Researcher: The target is a DarT domain-containing protein from Fusobacterium, possibly just one domain of it: MFGIHHLTHINNLDNILKNELMARNKLKELDYEFTDTAENDIILKRNELNNCIPFHFSFIQEVYGIPYNYAVCKKRKPEEMIFLVATIKVDNSKLFDFLLYHPVSEYCEKFNSFSSFYNSFLEEIKKYTNEIGFINYSEQEVKNLLMSELLVNYDKIKIDKNWQIWVYSQEVKLEIEKKFEKNYENTENLPEIIVDKNKIYFRKL

The starting binder is this nanobody: QLQLVESGGGLVQAGGSMRLSCAASRNILAYVMGWHRQAPGKQRELVANILLALTYYADSVKGRFTISRDNTKNTVYLQMNSLKVEDTAVYYCAAYKIAYDELYWGQGTQVTVSS

Modelled complex:
């Protein structure tokens, strides 16, 4: 059992809830309107991986932080961004590829289980960690390791009550709730909206 | 603000055992939790750390001390066995938030090992 999250722009939320969360190439195939926050050179380097739905790991974000999330939140107002959060209760080696290091890194390594990925992550991060736990976020290999990904090998994922939407502030929560009331007759199967009071997701490095 | 309160210190004879506790005011899962100690006239030194499945022990305590935690109680423990007079110190609980480079300290608890 492990936690995952996906950072996206608030403008994408309605389409995601109605039409499911899709891989980038599937969105292009269907010509859906989409606010893409990823850098163009990363999109090009990912190539075939744009057919998968990428996630980051909650334990990495909570303990270390994930540089991609912070970089996006620096370039965009945090009020514009949301995190889709879930807990995976059952590992699925047919659907899941666990990538140690970001996929554009020459050190990227694939695993077929969370347990093997997690153990390898601990071995790698220990190399960059001093005895009190300090790590140097300026090192590119550290950044790439912290941006390890879960790739889901499927076209789309339903985002429902089993997920949470994490938002920057109470004001953003209220804005989304108003849109839910306006656009949906029954909100029971929609994700719970959580304000990130402790700034676990919406912090600056 | 994370607050840390140590307990369990006191007087013990050499060769004895003692267990220190550190209660945190909030969830500690994402912190490097640890114990440091400071003997009179000495610098504070790291004794043990725990983060996720990773533990660290100073050479002087390996095999004698065990760090553990109970996340449901937000509490970290230091089990100290085969105590030596050289272990006499004030023991401080510490919490380090790696992502923020922030270090929090408790007030300390005295451990005195008599011969």
């Amino acid at each position: 059992m492990f936690g995952i999250h996906h950072l996206t722009h608030i403008n994408n939320l309605d389409n995601i809830l109605k039409n499911e969360l899709m891989a980038r190439n599937k969105l292009k195939e269907l010509d859906y309107e989409f606010t893409d926050t990823a850098e163009n050179d990363i999109i090009l380097k990912r190539n075939e991986l744009n057919n998968c739905i990428p996630f980051h790991f909650s334990f990495i974000q909570e303990v270390y932080g994930i540089p991609y999330n912070y970089a996006v939140c620096k370039k965009r107002k945090p009020e514009e961004m949301i995190f889709l959060v879930a807990t995976i209760k059952v590992d699925n080696s047919k659907l899941f590829d666990f990538l140690l290091y970001h996929p554009v890194s020459e050190y990227c390594e694939k695993f077929n289980s969370f347990s093997s990925f997690y153990n390898s992550f601990l071995e790698e991060i220990k190399k960059y960690t001093n005895e009190i736990g300090f790590i140097n976020y300026s090192e590119q290999e550290v950044k790439n390791l912290l941006m390890s990904e879960l790739l889901v090998n499927y076209d789309k994922i339903k985002i429902d009550k089993n997920w949470q939407i994490w938002v920057y502030s109470q004001e953003v929560k209220l804005e989304i709730e108003k849109k839910f009331e306006k656009n949906y007759e029954n909100t029971e199967n929609l994700p719970e909206i959580i304000v990130d009071k402790n700034k676990i997701y919406f912090r600056k490095l | 603000q994370l607050q840390l309160v140590e307990s369990g210190g006191g007087l013990v004879q050499a060769g004895g055992s003692m267990r220190l506790s550190c209660a945190a005011s909030r969830n500690i899962l994402a912190y490097v939790m640890g114990w440091h100690r400071q003997a009179p006239g000495k610098q504070r030194e790291l004794v043990a750390n725990i983060l996720l499945a990773l533990t660290y022990y100073a050479d002087s305590v390996k095999g004698r001390f065990t760090i553990s935690r109970d996340n449901t109680k937000n509490t970290v423990y230091l089990q100290m066995n085969s105590l030596k007079v050289e272990d006499t110190a004030v023991y401080y609980c510490a919490a380090y938030k790696i992502a923020y480079d922030e270090l929090y300290w408790g007030q300390g608890t005295q451990v005195t090992v008599s011969s």

Numbering runs sequentially along each chain, not by an antibody scheme. How does the nanobody sit?

Modeller: Every structure and binding outcome here is computed, not measured. In CDR1, A30 rests against target E62 and V63. In CDR2, L51 meets target V63 and Y64, L52 and L54 meet target L122, and N49 hydrogen-bonds to the backbone of target E131, a loop residue that framework L46 also touches.

In CDR3, Y96 lies along that loop at target I132, G133 and F134, while I98 spans target Y64, G133 and I135. K97 and Y100 hydrogen-bond to the target backbone at E62 and K199, respectively.

Researcher: What does Y56W do to target engagement?

Modeller: Probably nothing much. Y56 in CDR2 only grazes target E131, and the larger tryptophan settles against it. L54 gains target K126, but Y96 loses target F134 and I98 loses target I135, so the changes may cancel. The start remains the working design.

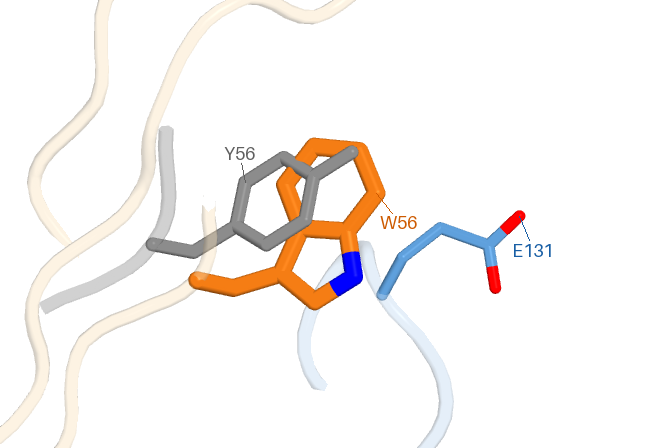
Y56W beside target E131, with the old side chain gray, the new one orange and target residues blue. Throughout, dashed lines are the polar contacts of just the one model drawn; only those that persist from model to model count as bonds in the text.

Researcher: Does the N49F variant bind more tightly?

Modeller: No, it is predicted to bind far less tightly, and no reliable pose emerges. Phenylalanine cannot make asparagine's side-chain hydrogen bond to the target E131 backbone, and its ring may crowd the loop. N49 stays.

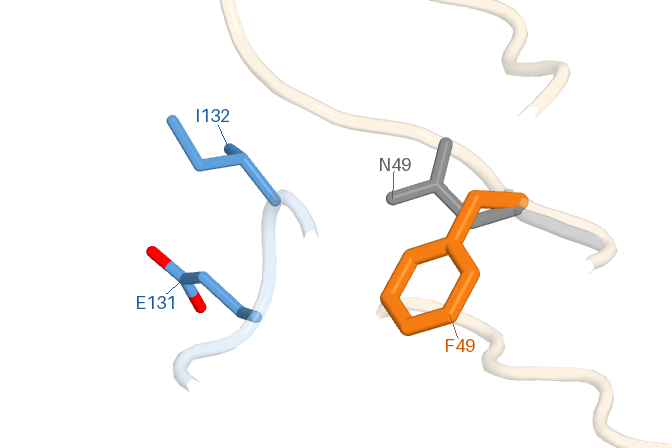
N49F laid onto the earlier design's pose, near target E131 and I132.

Researcher: Does I98L tend to improve or spoil binding?

Modeller: It is expected to spoil it, so I98 stays. Isoleucine fits against target Y64, G133 and I135, whereas the leucine variant cannot be placed with confidence. Both are hydrophobic and equal in size, which suggests that shape matters here.

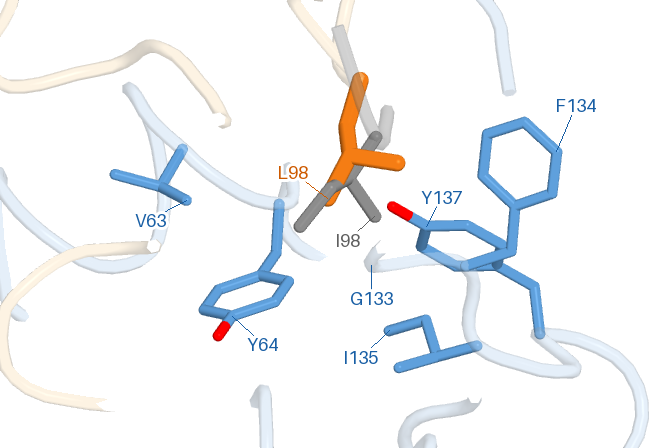
I98L among target Y64, G133, I135 and their neighbours.

Researcher: What is the consequence of L29Y?

Modeller: Probably stronger engagement. L29 in CDR1 has no consistent target contact, while tyrosine brushes target F59, E62 and V63. The longer aromatic side chain may cover the edge of that helix, though such light contacts explain little, and A99 loses target Y64. L29Y enters the working design.

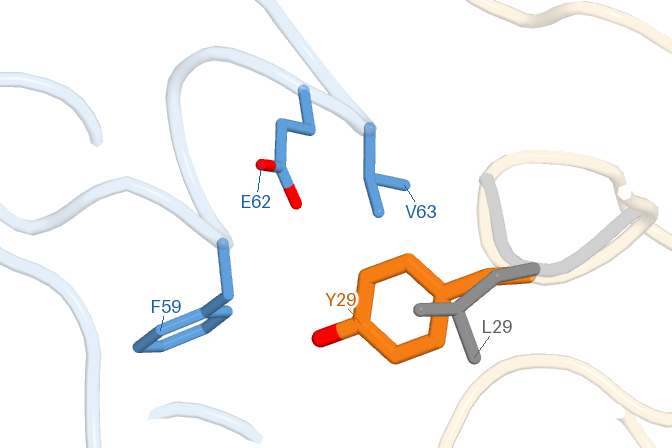
L29Y beside target F59, E62 and V63.

Researcher: Does adding I98P make it bind more tightly?

Modeller: No, less tightly, by prediction. Proline keeps target Y64 and gains a backbone hydrogen bond to target Y137, but gives up target G133 and I135. Y96 also loses target I132, and K97 its bond to target E62. The rigid ring may reshape CDR3, and I98 is retained.

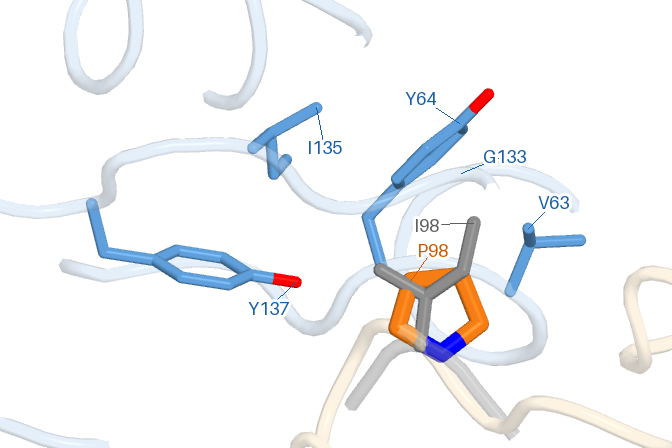
I98P with target Y64, G133, I135 and Y137.

Researcher: Does Y96N help or harm binding?

Modeller: It is predicted to harm it greatly, and is not kept. There is no dependable pose to inspect, but a small polar amide presumably cannot replace the broad ring lying across target I132, G133 and F134.

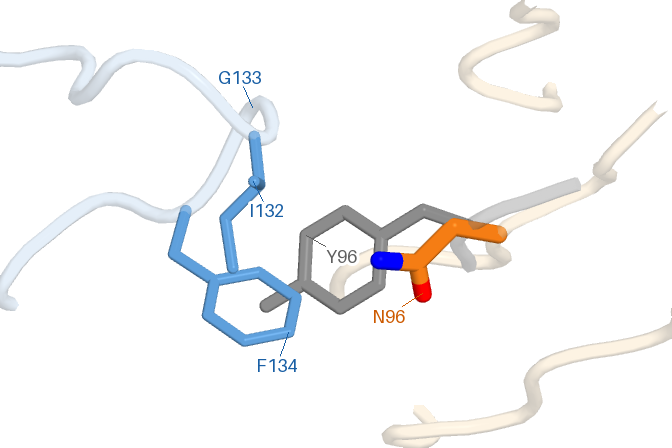
Y96N beside target I132, G133 and F134.

Researcher: What do you predict for Y96F?

Modeller: Probably weaker engagement. Phenylalanine holds target F134 but lets go of target I132 and G133, although Y100 gains a hydrogen bond to the target N198 backbone. Tyrosine's hydroxyl has no modelled hydrogen bond to the target, but may help position the ring. Y96 stays.

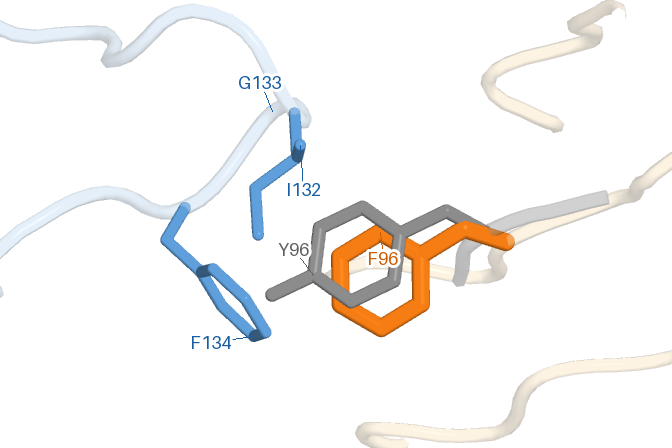
Y96F beside target I132, G133 and F134.

Researcher: Does the A53E variant bind more tightly than the working design?

Modeller: Yes, it is predicted to. Alanine in CDR2 only skims target Y118 and L122. Glutamate reaches far enough to lie against target Y118 and hydrogen-bond to it, plausibly because a carboxylate is a good acceptor for a tyrosine hydroxyl. Y56 also settles onto target E131. The working design becomes L29Y+A53E.

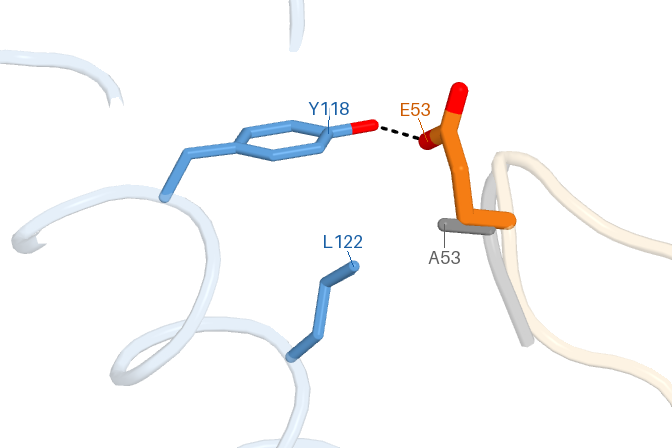
A53E with target Y118 and L122.

Researcher: Does V32A tend to improve or spoil binding?

Modeller: It is expected to improve it. Valine in CDR1 lightly touches target I132 and G133, and alanine only the former. The gains lie elsewhere: N49 now meets target I132 and L54 meets target K126, although L51 loses target V63 and I98 loses target Y137. Less bulk may let CDR2 seat better. The working design becomes L29Y+V32A+A53E.

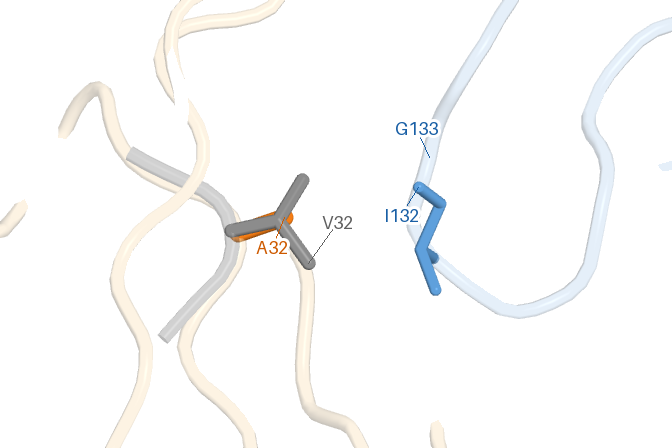
V32A near target I132 and G133.

Researcher: How does I98M affect engagement?

Modeller: It probably weakens it. Methionine keeps target Y64 and I135 and adds target F134 and Y137, but neither it nor Y96 now rests on target G133. N49 also loses its hydrogen bond to target E131. The longer chain may disturb the fit along this loop, so isoleucine stays.

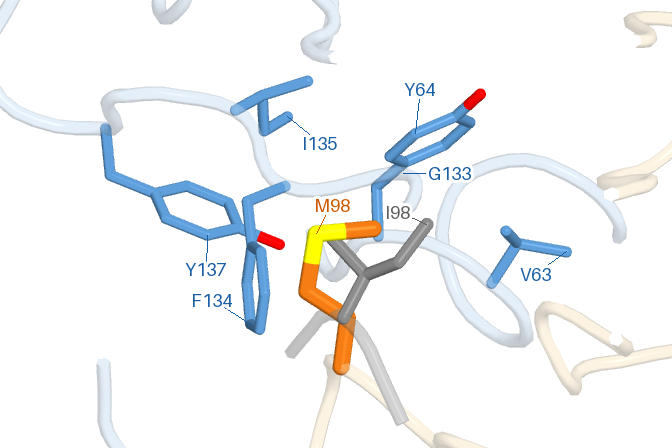
I98M among target Y64, G133, F134, I135 and Y137.

Researcher: Is the E53D variant a tighter binder?

Modeller: No, it is modelled as about equally tight. Aspartate preserves both the hydrogen bond and the packing with target Y118, suggesting that either length can deliver the carboxylate. The working design keeps E53.

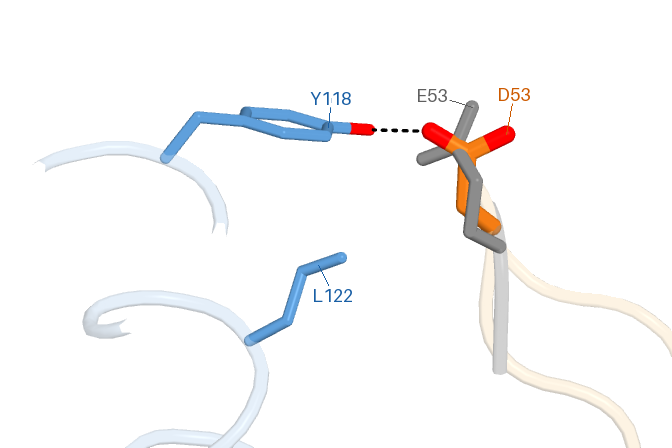
E53D with target Y118 and L122.

Researcher: Does the Y56H mutation improve binding or spoil it?

Modeller: The prediction suggests neither. Histidine rests against target E131 as tyrosine now does, and other contacts hold. Given the similar outcome for tryptophan, the kind of ring seems to matter little. Y56 stays.

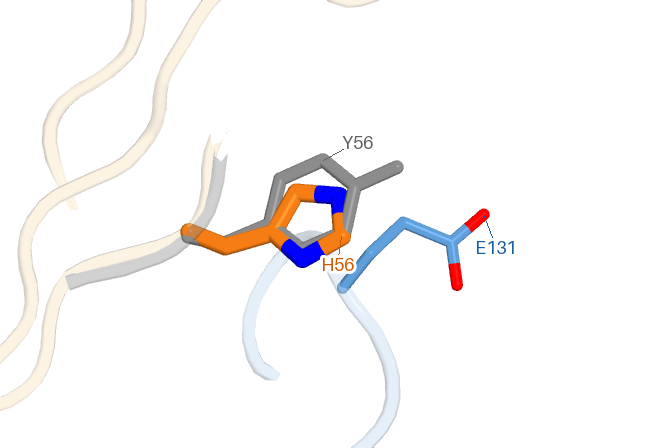
Y56H beside target E131.

Researcher: What is the consequence of Y56G?

Modeller: Probably weaker engagement, so tyrosine is retained. Without a side chain, position 56 loses target E131, and N49 slips off target I132. A ring may help support this loop, and glycine may also loosen the binder's backbone.

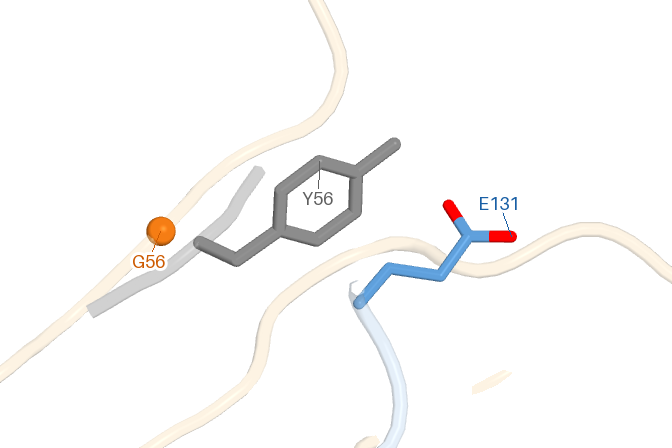
Y56G beside target E131.

Researcher: Does the A99Y variant bind more tightly?

Modeller: No, less tightly in the prediction. Alanine makes only glancing contacts, while tyrosine presses against target Y64, G65 and R203. However, Y100 loses both its packing against target R203 and its hydrogen bond to target K199. The new ring seems to gain contact at its neighbour's expense, and A99 stays.

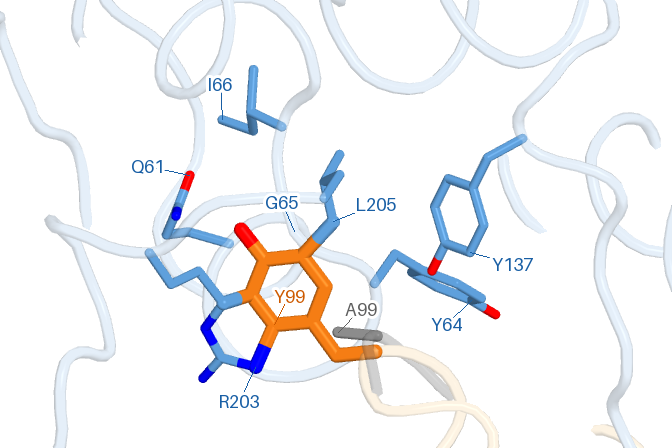
A99Y among target Y64, G65, R203 and nearby residues.

Researcher: Is L52R likely to help or harm binding?

Modeller: It is predicted to harm it severely. Leucine sits against target F59 and L122, while the arginine variant finds no trustworthy pose. A long, charged side chain is presumably costly to bury in that hydrophobic patch. L52 stays.

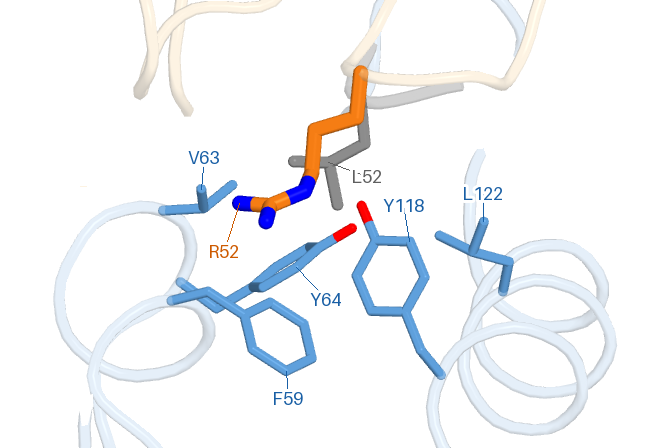
L52R laid onto the earlier design's pose, near target F59, V63, Y64, Y118 and L122.

Researcher: What does I98N do to engagement?

Modeller: It probably weakens it, and is not kept. Asparagine touches target Y64 and Y137 and replaces the packing against target G133 and I135 with hydrogen bonds to their backbone. Meanwhile N49 and K97 lose their bonds to target E131 and E62. Satisfying the new amide may pull the wider interface out of alignment.

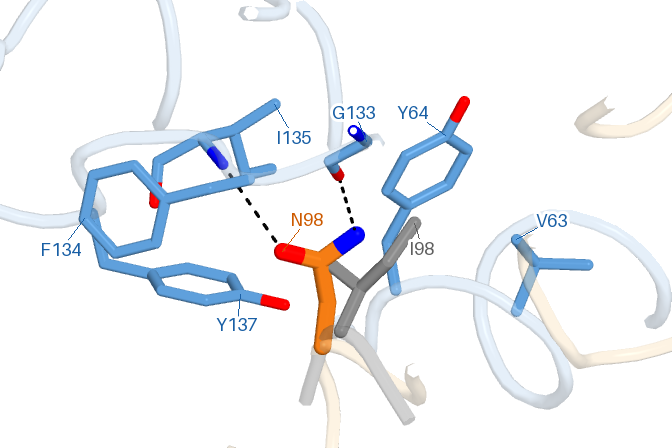
I98N with target Y64, G133, I135 and Y137.

Researcher: Which design ranks best overall?

Modeller: L29Y+V32A+A53E, with a confidently modelled interface and far better predicted binding than the start: QLQLVESGGGLVQAGGSMRLSCAASRNIYAYAMGWHRQAPGKQRELVANILLELTYYADSVKGRFTISRDNTKNTVYLQMNSLKVEDTAVYYCAAYKIAYDELYWGQGTQVTVSS

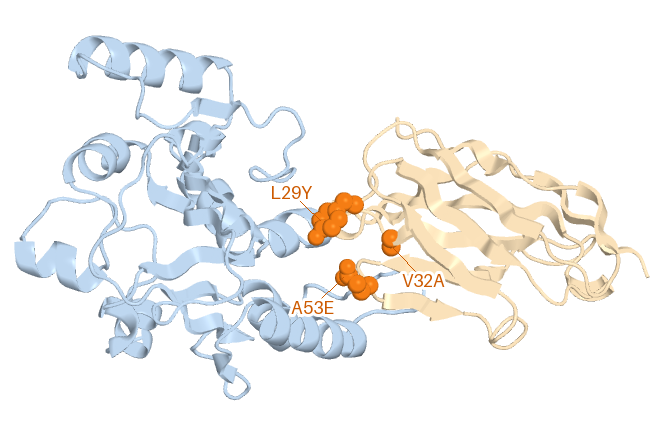
The final complex, with the target pale blue, the binder pale orange and the side chains of L29Y+V32A+A53E as orange spheres.

Researcher: What does this target want from a binder?

Modeller: The predictions favor a close fit along the target loop from E131 to I135: asparagine at binder position 49 for the backbone hydrogen bond, tyrosine at 96, and isoleucine at 98, which outranks leucine, proline, methionine and asparagine. K97 and Y100 add bonds to the target backbone, though no variant tests them directly.

Against the target's helices, they favor hydrophobic leucine at 52 facing target F59 and L122, either acidic residue at 53 facing target Y118, and tyrosine at 29. Position 56 accepts several rings, while 32 and 99 do better with alanine than with the larger residues tried.

They disfavor phenylalanine at 49, arginine at 52 and asparagine at 96 most strongly, and also glycine at 56. Added local contacts at 98 or 99 are a poor predicted trade when existing hydrogen bonds to the target backbone are lost.